# Mutating a nanobody against ScpB

The target was the SMC-Scp complex subunit ScpB from a Candidatus Woesearchaeota archaeon.

Target sequence: MKELKSKIEAVLFCIPEGVDTKKLARVCGIGSAGHVKTALQEMRKEFEESERGVRLMEKEGIWKFAIPDLHVPLVKEAAKPEIEKAILETLAFIAYKKSAKQSEVVKVRSNKAYNHIKHLEDHGFITAKQKGKTRLLSPTKKFYEYFNLREDEDIKVED

Starting nanobody, numbered sequentially along the chain: QVQLQESGGGLVQPGGSLRLSCAASGFTIGDYTMRWYRQAPGEEREFVAFIVKGLSLVNYADSVKGRFTISRDNGKNTLYLQMNSLKPEDTAVYFCVAMISQDYGSWGQGTQVTVSS

Modelled complex:
């Protein structure tokens, strides 16, 4: 059991997207996925009871290491590229409109907005759809996930 | 330790004002989309307002629009809810929430607001 848990920990460290119990049993050289599942359940309790920086999670049969809920922003901050404030202001305008003409965005934000729009597109925060001689810009699923918003929520500009 | 602590609740007459504070420790409040919820006795929790991390975007429940204002002070690491023109139906425990995902967040302990003549 102790040696099995050590093997499982090493495999999960190397496969951050996670592993199901059948694959984990094969990689660890164990003939029983049930034995691996028992070890995983014990490890989850052990990690929950410790003050470690990671937890062991299961979703739809896939097991992986995960960051505790309130440590997620710490990890994001450590890896976060800085986004220029002017670019964020252009993004906020597009998100407020939900479907903004590129010509309108440039008119409101200035010619610098062309570069902002390219940056936002390249990083997946907005998408564009051709409409006549202009493009319609809309926030993507990545925008809503990144800002922890649902698509069915209204958004207003802060006064 | 990572936590949210609400304060500023109390007893107030109809038409009065209160300012709720939500002090964050162990993390930077500006890195989170923040929400206020409230819960009256025997009722489910109700959305009140949100402010979006990193952006100047907000929203309010229809029942509080024009009376309540959400804001944050990143220098004090504190979220605020200014509540004006209070009504008896605003009586509830008010919670601040730091959103971790689109549907899940970390909740404070709550502060009681009672509007009664």
């Amino acid at each position: 059991m102790k040696e099995l848990k050590s093997k499982i920990e090493a495999v999960l460290f190397c496969i951050p997207e996670g592993v199901d119990t059948k694959k984990l049993a094969r990689v660890c050289g164990i003939g029983s996925a049930g034995h691996v599942k028992t070890a995983l359940q014990e490890m989850r309790k052990e990690f929950e009871e410790s003050e470690r920086g990671v937890r062991l999670m299961e979703k739809e049969g896939i097991w992986k290491f995960a960051i505790p809920d309130l440590h997620v922003p710490l990890v994001k901050e450590a890896a976060k590229p800085e986004i220029e404030k002017a670019i964020l202001e252009t993004l906020a305008f597009i998100a407020y409109k939900k479907s903004a003409k590129q010509s309108e965005v440039v008119k409101v934000r200035s010619n610098k907005a062309y570069n902002h729009i390219k940056h936002l597109e390249d990083h997946g925060f907005i998408t564009a759809k051709q409409k006549g001689k202009t493009r319609l810009l809309s926030p993507t699923k990545k925008f809503y996930e990144y800002f922890n918003l649902r698509e069915d929520e209204d958004i207003k500009v802060e006064d | 330790q990572v936590q949210l602590q609400e304060s500023g609740g109390g007893l107030v007459q109809p038409g009065g004002s209160l300012r709720l504070s939500c002090a964050a420790s162990g993390f930077t409040i500006g890195d989170y989309t923040m929400r206020w919820y409230r819960q009256a006795p025997g009722e489910e929790r109700e959305f009140v307002a949100f402010i979006v991390k990193g952006l100047s975007l907000v929203n309010y429940a229809d029942s509080v629009k024009g009376r309540f204002t959400i804001s944050r002070d990143n220098g004090k690491n504190t979220l605020y809810l200014q509540m004006n023109s209070l009504k008896p139906e605003d009586t509830a425990v008010y919670f601040c929430v730091a959103m971790i995902s689109q549907d899940y967040g970390s909740w404070g302990q709550g502060t009681q607001v009672t509007v009664s003549s």

Nothing was tested at the bench, so all structures and binding effects here are predictions.

## M99E/S101G

In the binder's CDR3, Met99 lay against target Asn148 and hydrogen-bonded to it through its own backbone, while Ser101 only grazed that residue. The double mutant ranked far worse than the starting design, which remained the template. It could not be placed reliably on the target. A charge at position 99 or a more flexible loop may have been responsible, but the two effects were not separated.

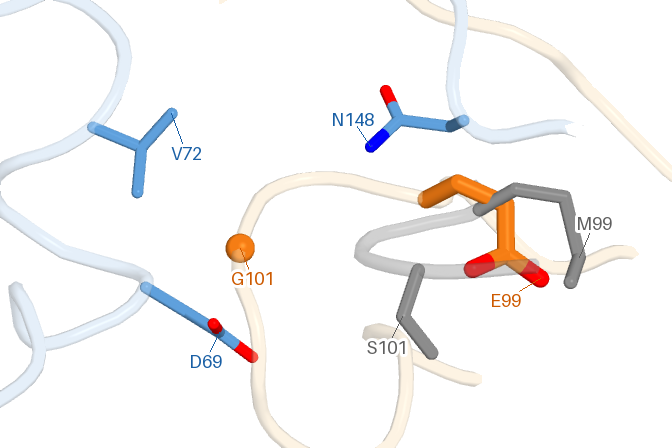
M99E/S101G near target Asp69, Val72 and Asn148, with old side chains in gray, new ones in orange and target residues in blue. Each close-up shows one of several predicted models, with close polar atoms joined by dashes; the discussion ignores those that don't recur across predictions.

## T33I/S101Q

Binder Thr33, in CDR1, hydrogen-bonded to the backbone of target Phe147, and Ser101 made only slight contact with Asn148. Predicted binding was much weaker, and the mutant was dropped. No dependable binding position emerged. Isoleucine lacks threonine's hydroxyl, a plausible cause, although Ser101 had been replaced in both mutants so far and could also matter.

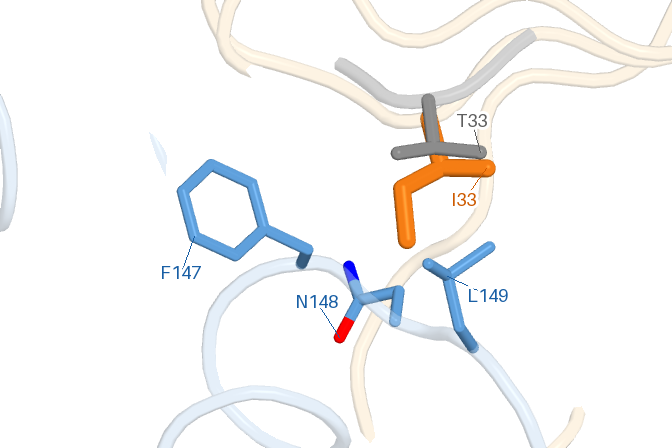
T33I overlaid on the earlier design's pose, with target Phe147, Asn148 and Leu149.

## M99H

This mutation changed only Met99, the binder residue resting against target Asn148. It was predicted to destabilize the complex and was not kept. The placement of the nanobody was again uncertain. With both histidine and glutamate faring poorly, the site may prefer a flexible, nonpolar side chain.

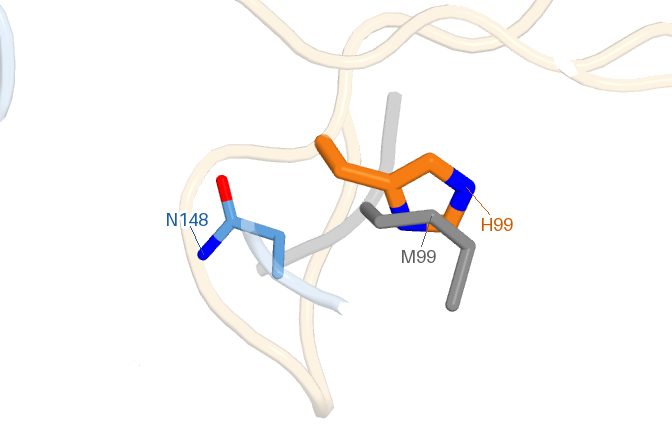
M99H beside target Asn148.

## G54M/I100L

Binder Gly54 in CDR2 only brushed target Leu88, and Ile100 in CDR3 was similarly marginal at Asn148. The mutant ranked better and became the template.

Met54 settled against target Tyr146 and Phe147, while Leu100 lightly touched Asp69, Val72 and Asn148. Elsewhere, binder Val2 gained contact with target Pro73, Gln102 stopped packing against Leu149, and Tyr104 lost its hydrogen bond to Asp69. Covering aromatic surface with methionine is a likely source of the gain, though neither mutation was tried alone.

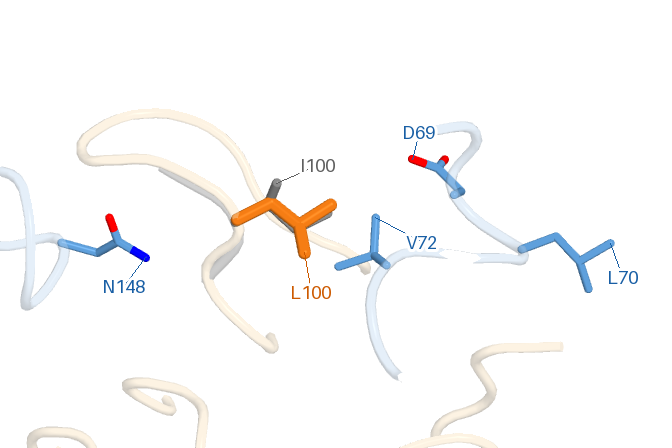
I100L among target Asp69, Leu70, Val72 and Asn148.

## Y104S

In the new template, Tyr104 of CDR3 scarcely reached target Asp69. Serine here was predicted to be advantageous and was carried forward. Ser104 hydrogen-bonded to Asp69, and binder Leu100 now sat firmly against Asp69 and Val72. The smaller residue probably offered a better-placed hydroxyl while letting the loop draw closer to the target.

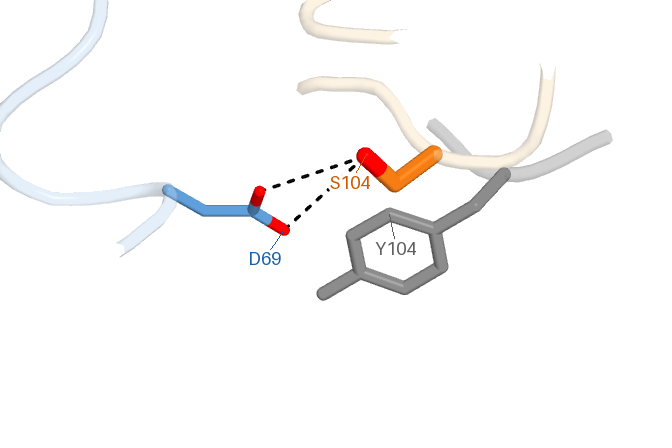
Y104S next to target Asp69.

## Y32F

Binder Tyr32, in CDR1, leaned on target Lys76. Removing its hydroxyl was predicted to be tolerated, with essentially no change in rank, so the template kept tyrosine. Phe32 contacted both Pro73 and Lys76, and binder Leu100 also reached Pro73. The ring seemed to do the work here, and the added contacts brought no evident benefit.

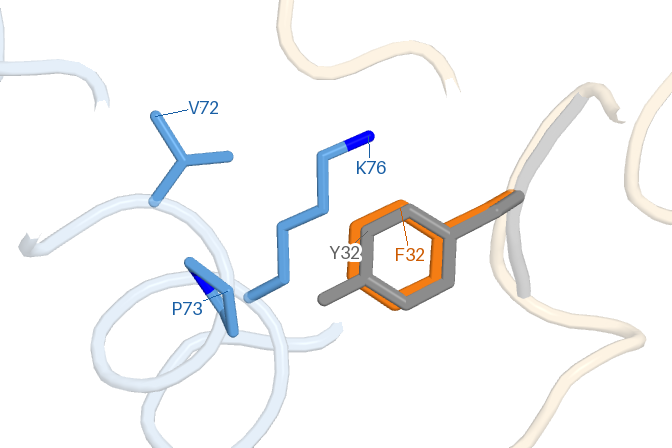
Y32F with target Val72, Pro73 and Lys76.

## D31E/F50H

Binder Asp31 in CDR1 formed a salt bridge with target Lys80, despite lying near the similarly charged Glu77. Phe50 in CDR2 rested on target Leu149 and Glu153. The mutant was a much poorer predicted binder and was set aside.

Glu31 lost the salt bridge but stayed near Glu77, leaving repulsion without its former compensation. His50 kept the same neighbors, though its smaller, more polar ring may suit Leu149 less well. Either change could account for the drop.

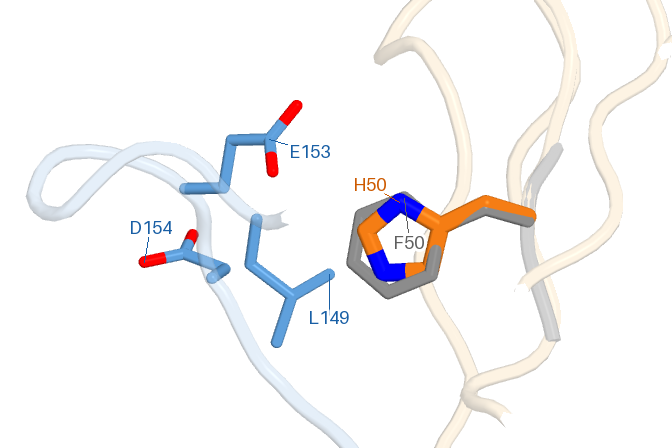
F50H against target Leu149, Glu153 and Asp154.

## V58E

Binder Val58, in CDR2, shared a backbone hydrogen bond with target Lys156 and lay against Lys156 and Glu158. Glutamate ranked worse, and valine was retained.

Glu58 held no lasting contact with the target, and the nanobody shifted. Binder Ser56 lost its backbone bond to Glu158. Binder Arg35 gave up its hydrogen bond to Asn148 and its salt bridge with Glu153, engaging the Glu153 backbone and Ile155 instead, while binder Tyr37 bonded to the Ile155 backbone. Repulsion from Glu158, together with the loss of valine's preference for an extended backbone, may have undone the strand-like pairing.

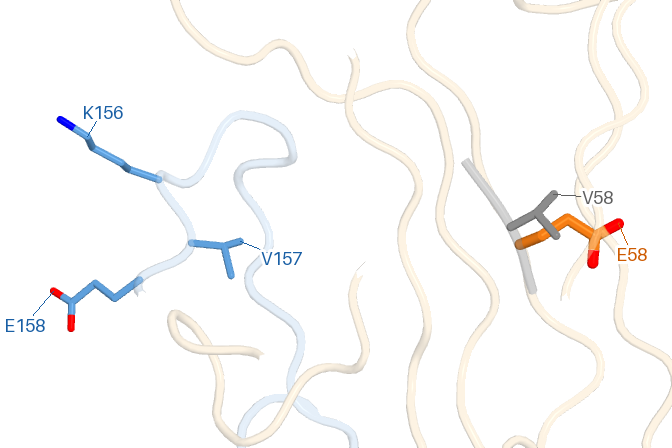
V58E alongside target Lys156, Val157 and Glu158.

## L55F

Leu55 of CDR2 occupied a hydrophobic patch formed by target Leu88, Ala92, Phe143 and Phe147. Phenylalanine was predicted to be highly damaging and was rejected. It still touched Leu88, Ala92 and Phe147 but no longer Phe143, and binder Val58 lost its packing against Lys156. The larger, rigid ring probably could not seat itself as leucine had, disturbing the rest of the loop.

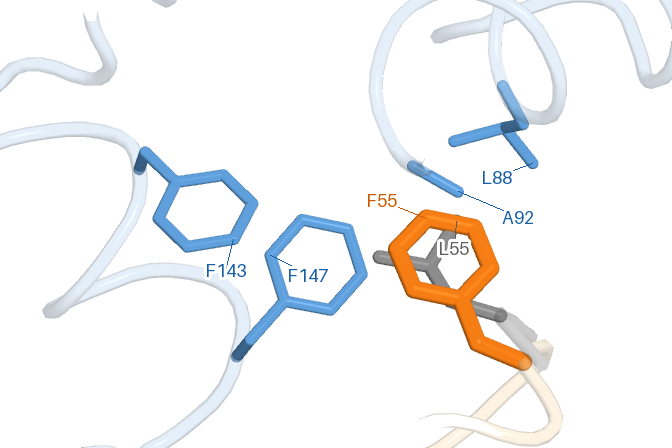
L55F among target Leu88, Ala92, Phe143 and Phe147.

## R35G

Binder Arg35 hydrogen-bonded to the backbone of target Asn148 and formed a salt bridge with Glu153, while sitting near the positive Arg150. Glycine was predicted to destabilize the complex severely, leaving the template unchanged. The mutant had no well-defined position on the target. Arginine's polar interactions apparently outweighed any repulsion from Arg150, although glycine may also have loosened the nanobody's own structure.

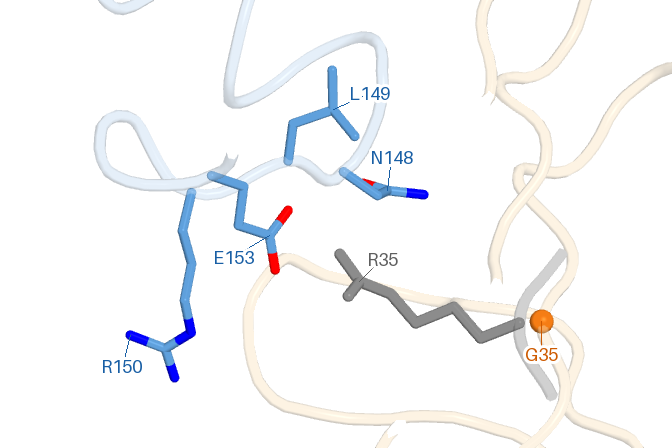
R35G near target Asn148, Leu149, Arg150 and Glu153.

## Y32L/S56I

Binder Tyr32 contacted target Lys76, and Ser56 in CDR2 was joined backbone to backbone with Glu158. This pair ranked far below the template and was discarded.

Leu32 made no consistent target contact. Ile56 kept the backbone bond and added contact with Val157, and binder Leu100 reached Pro73. Since phenylalanine had been tolerated at position 32, losing the aromatic ring is a reasonable explanation, but the bulkier Ile56 could share the blame.

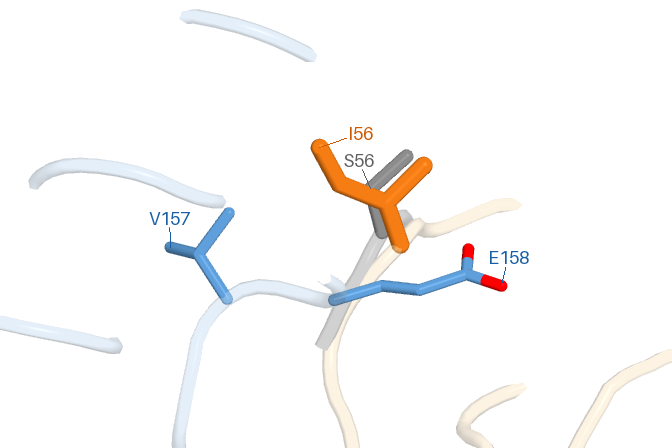
S56I beside target Val157 and Glu158.

## L57M

Binder Leu57, in CDR2, nestled among target Ala92, Ile155 and Val157. With methionine, predicted binding was weaker, so leucine stayed. Met57 kept Ala92 and Ile155 and reached Tyr96 and Lys156, but it lost Val157, and binder Val58 no longer packed against Lys156. Branched leucine likely fitted this space more snugly than the longer, more flexible chain.

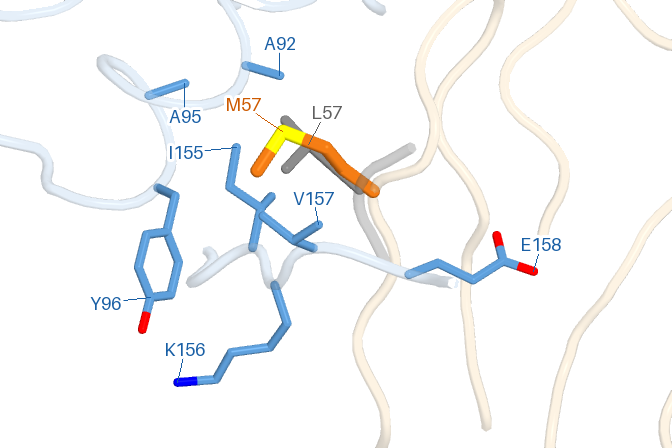
L57M with target Ala92, Ala95, Tyr96 and Ile155 through Glu158.

## V52I/S56N

In CDR2, Val52 touched target Phe147 and Leu149, and Ser56 made its backbone bond to Glu158. The mutant was a poorer predicted binder and was not adopted. Ile52 kept its contacts and added Ile155, while Asn56 preserved the backbone bond, so the contacts did not explain the decline. Both mutants that enlarged Ser56 lost ground, but each also carried another mutation.

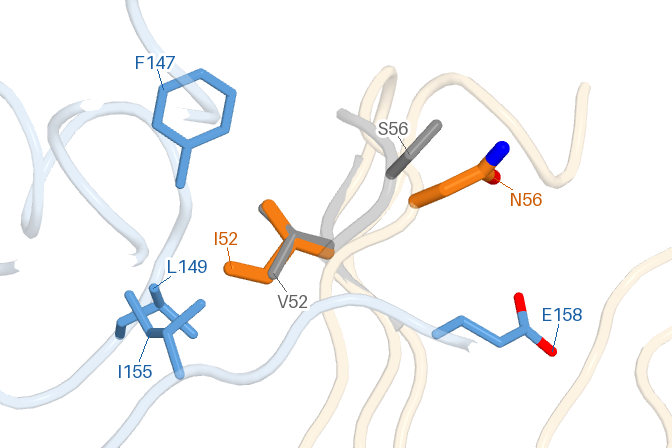
V52I/S56N with target Phe147, Leu149, Ile155 and Glu158.

## Q102L/S104E

In CDR3, Gln102 lay against target Tyr144, Glu145 and Asn148 and hydrogen-bonded to the Leu149 backbone. Ser104 hydrogen-bonded to target Asp69. Together the mutations were predicted to be damaging, and the template stood.

Leu102 contacted Asn148, Leu149 and Arg150 but lost the hydrogen bond. Glu104 put a negative charge beside Asp69 where a bonding hydroxyl had been. Both changes plausibly hurt, in unknown proportions.

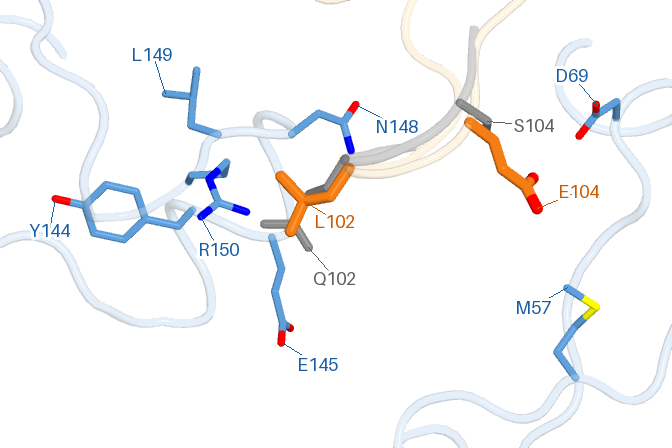
Q102L/S104E with target Met57, Asp69, Tyr144, Glu145 and Asn148 through Arg150.

## G30Y/K53I

Binder Gly30 in CDR1 had no persistent target contact. Lys53 in CDR2 rested on target Tyr146 and Phe147 and hydrogen-bonded to the Tyr146 backbone, but lay near the positive Lys76. The mutations were predicted to stabilize the complex, and the mutant became the template.

Tyr30 only grazed target Leu88, and Ile53 had no regular partner. The new interactions arose elsewhere: the backbone of binder Asp31 bonded to Lys76, Leu55 reached Leu91, and framework Arg72 formed a salt bridge with target Glu158. Removing the charge near Lys76 may have let the loops settle better, though a contribution from Tyr30 could not be excluded.

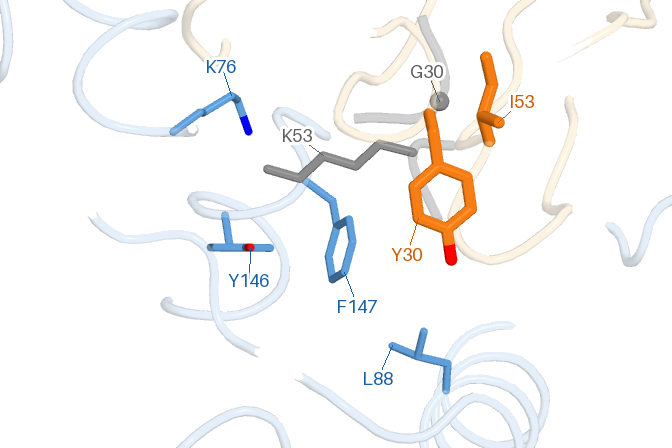
G30Y/K53I with target Lys76, Leu88, Tyr146 and Phe147.

## The resulting design

The best design carried G30Y/K53I/G54M/I100L/Y104S. It ranked far better than the starting nanobody, and its interface was predicted with confidence.

Final sequence: QVQLQESGGGLVQPGGSLRLSCAASGFTIYDYTMRWYRQAPGEEREFVAFIVIMLSLVNYADSVKGRFTISRDNGKNTLYLQMNSLKPEDTAVYFCVAMLSQDSGSWGQGTQVTVSS

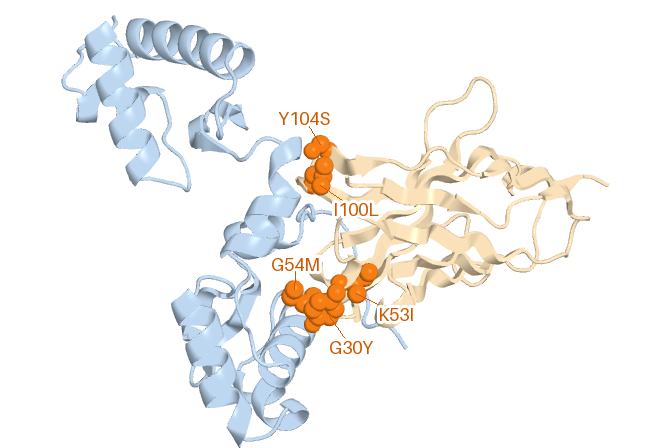
The final complex, with the target in pale blue, the binder in pale orange and side chains that differ from the start as orange spheres.

## What ScpB wants from a binder

The predictions favor a closely fitted, hydrophobic CDR2. Binder Leu55 covered target Leu88, Leu91, Phe143 and Phe147, and Leu57 met Ala92 and Val157. Leucine outperformed the alternative tried at each position. Met54 added cover over Leu88 and Phe147, and Phe50 and Val52 lay against Leu149, although these were only varied in pairs of mutations. Binder Ser56 and Val58 paired through their backbones with target Glu158 and Lys156, an arrangement that glutamate at 58 disrupted.

Around this core, the predictions favor well-placed polar groups. Binder Arg35 engaged target Asn148 and Glu153, and the small Ser104 bonded to Asp69 while leaving room for Leu100. Less directly, they support keeping Thr33 and Gln102 for the target backbone at Phe147 and Leu149, and Asp31 for Lys80. Methionine was preferred at binder position 99, and either aromatic ring tried at 32 served against Lys76.

The changes to avoid are extra bulk at binder position 55, polar replacements at 99, loss of Arg35 and negative charge near target Glu158. Negative charge beside Asp69 and positive charge beside Lys76 also looked unfavorable, though neither was tested alone. Added contacts were not enough in themselves, as several mutants gained neighbors without any improvement in predicted binding.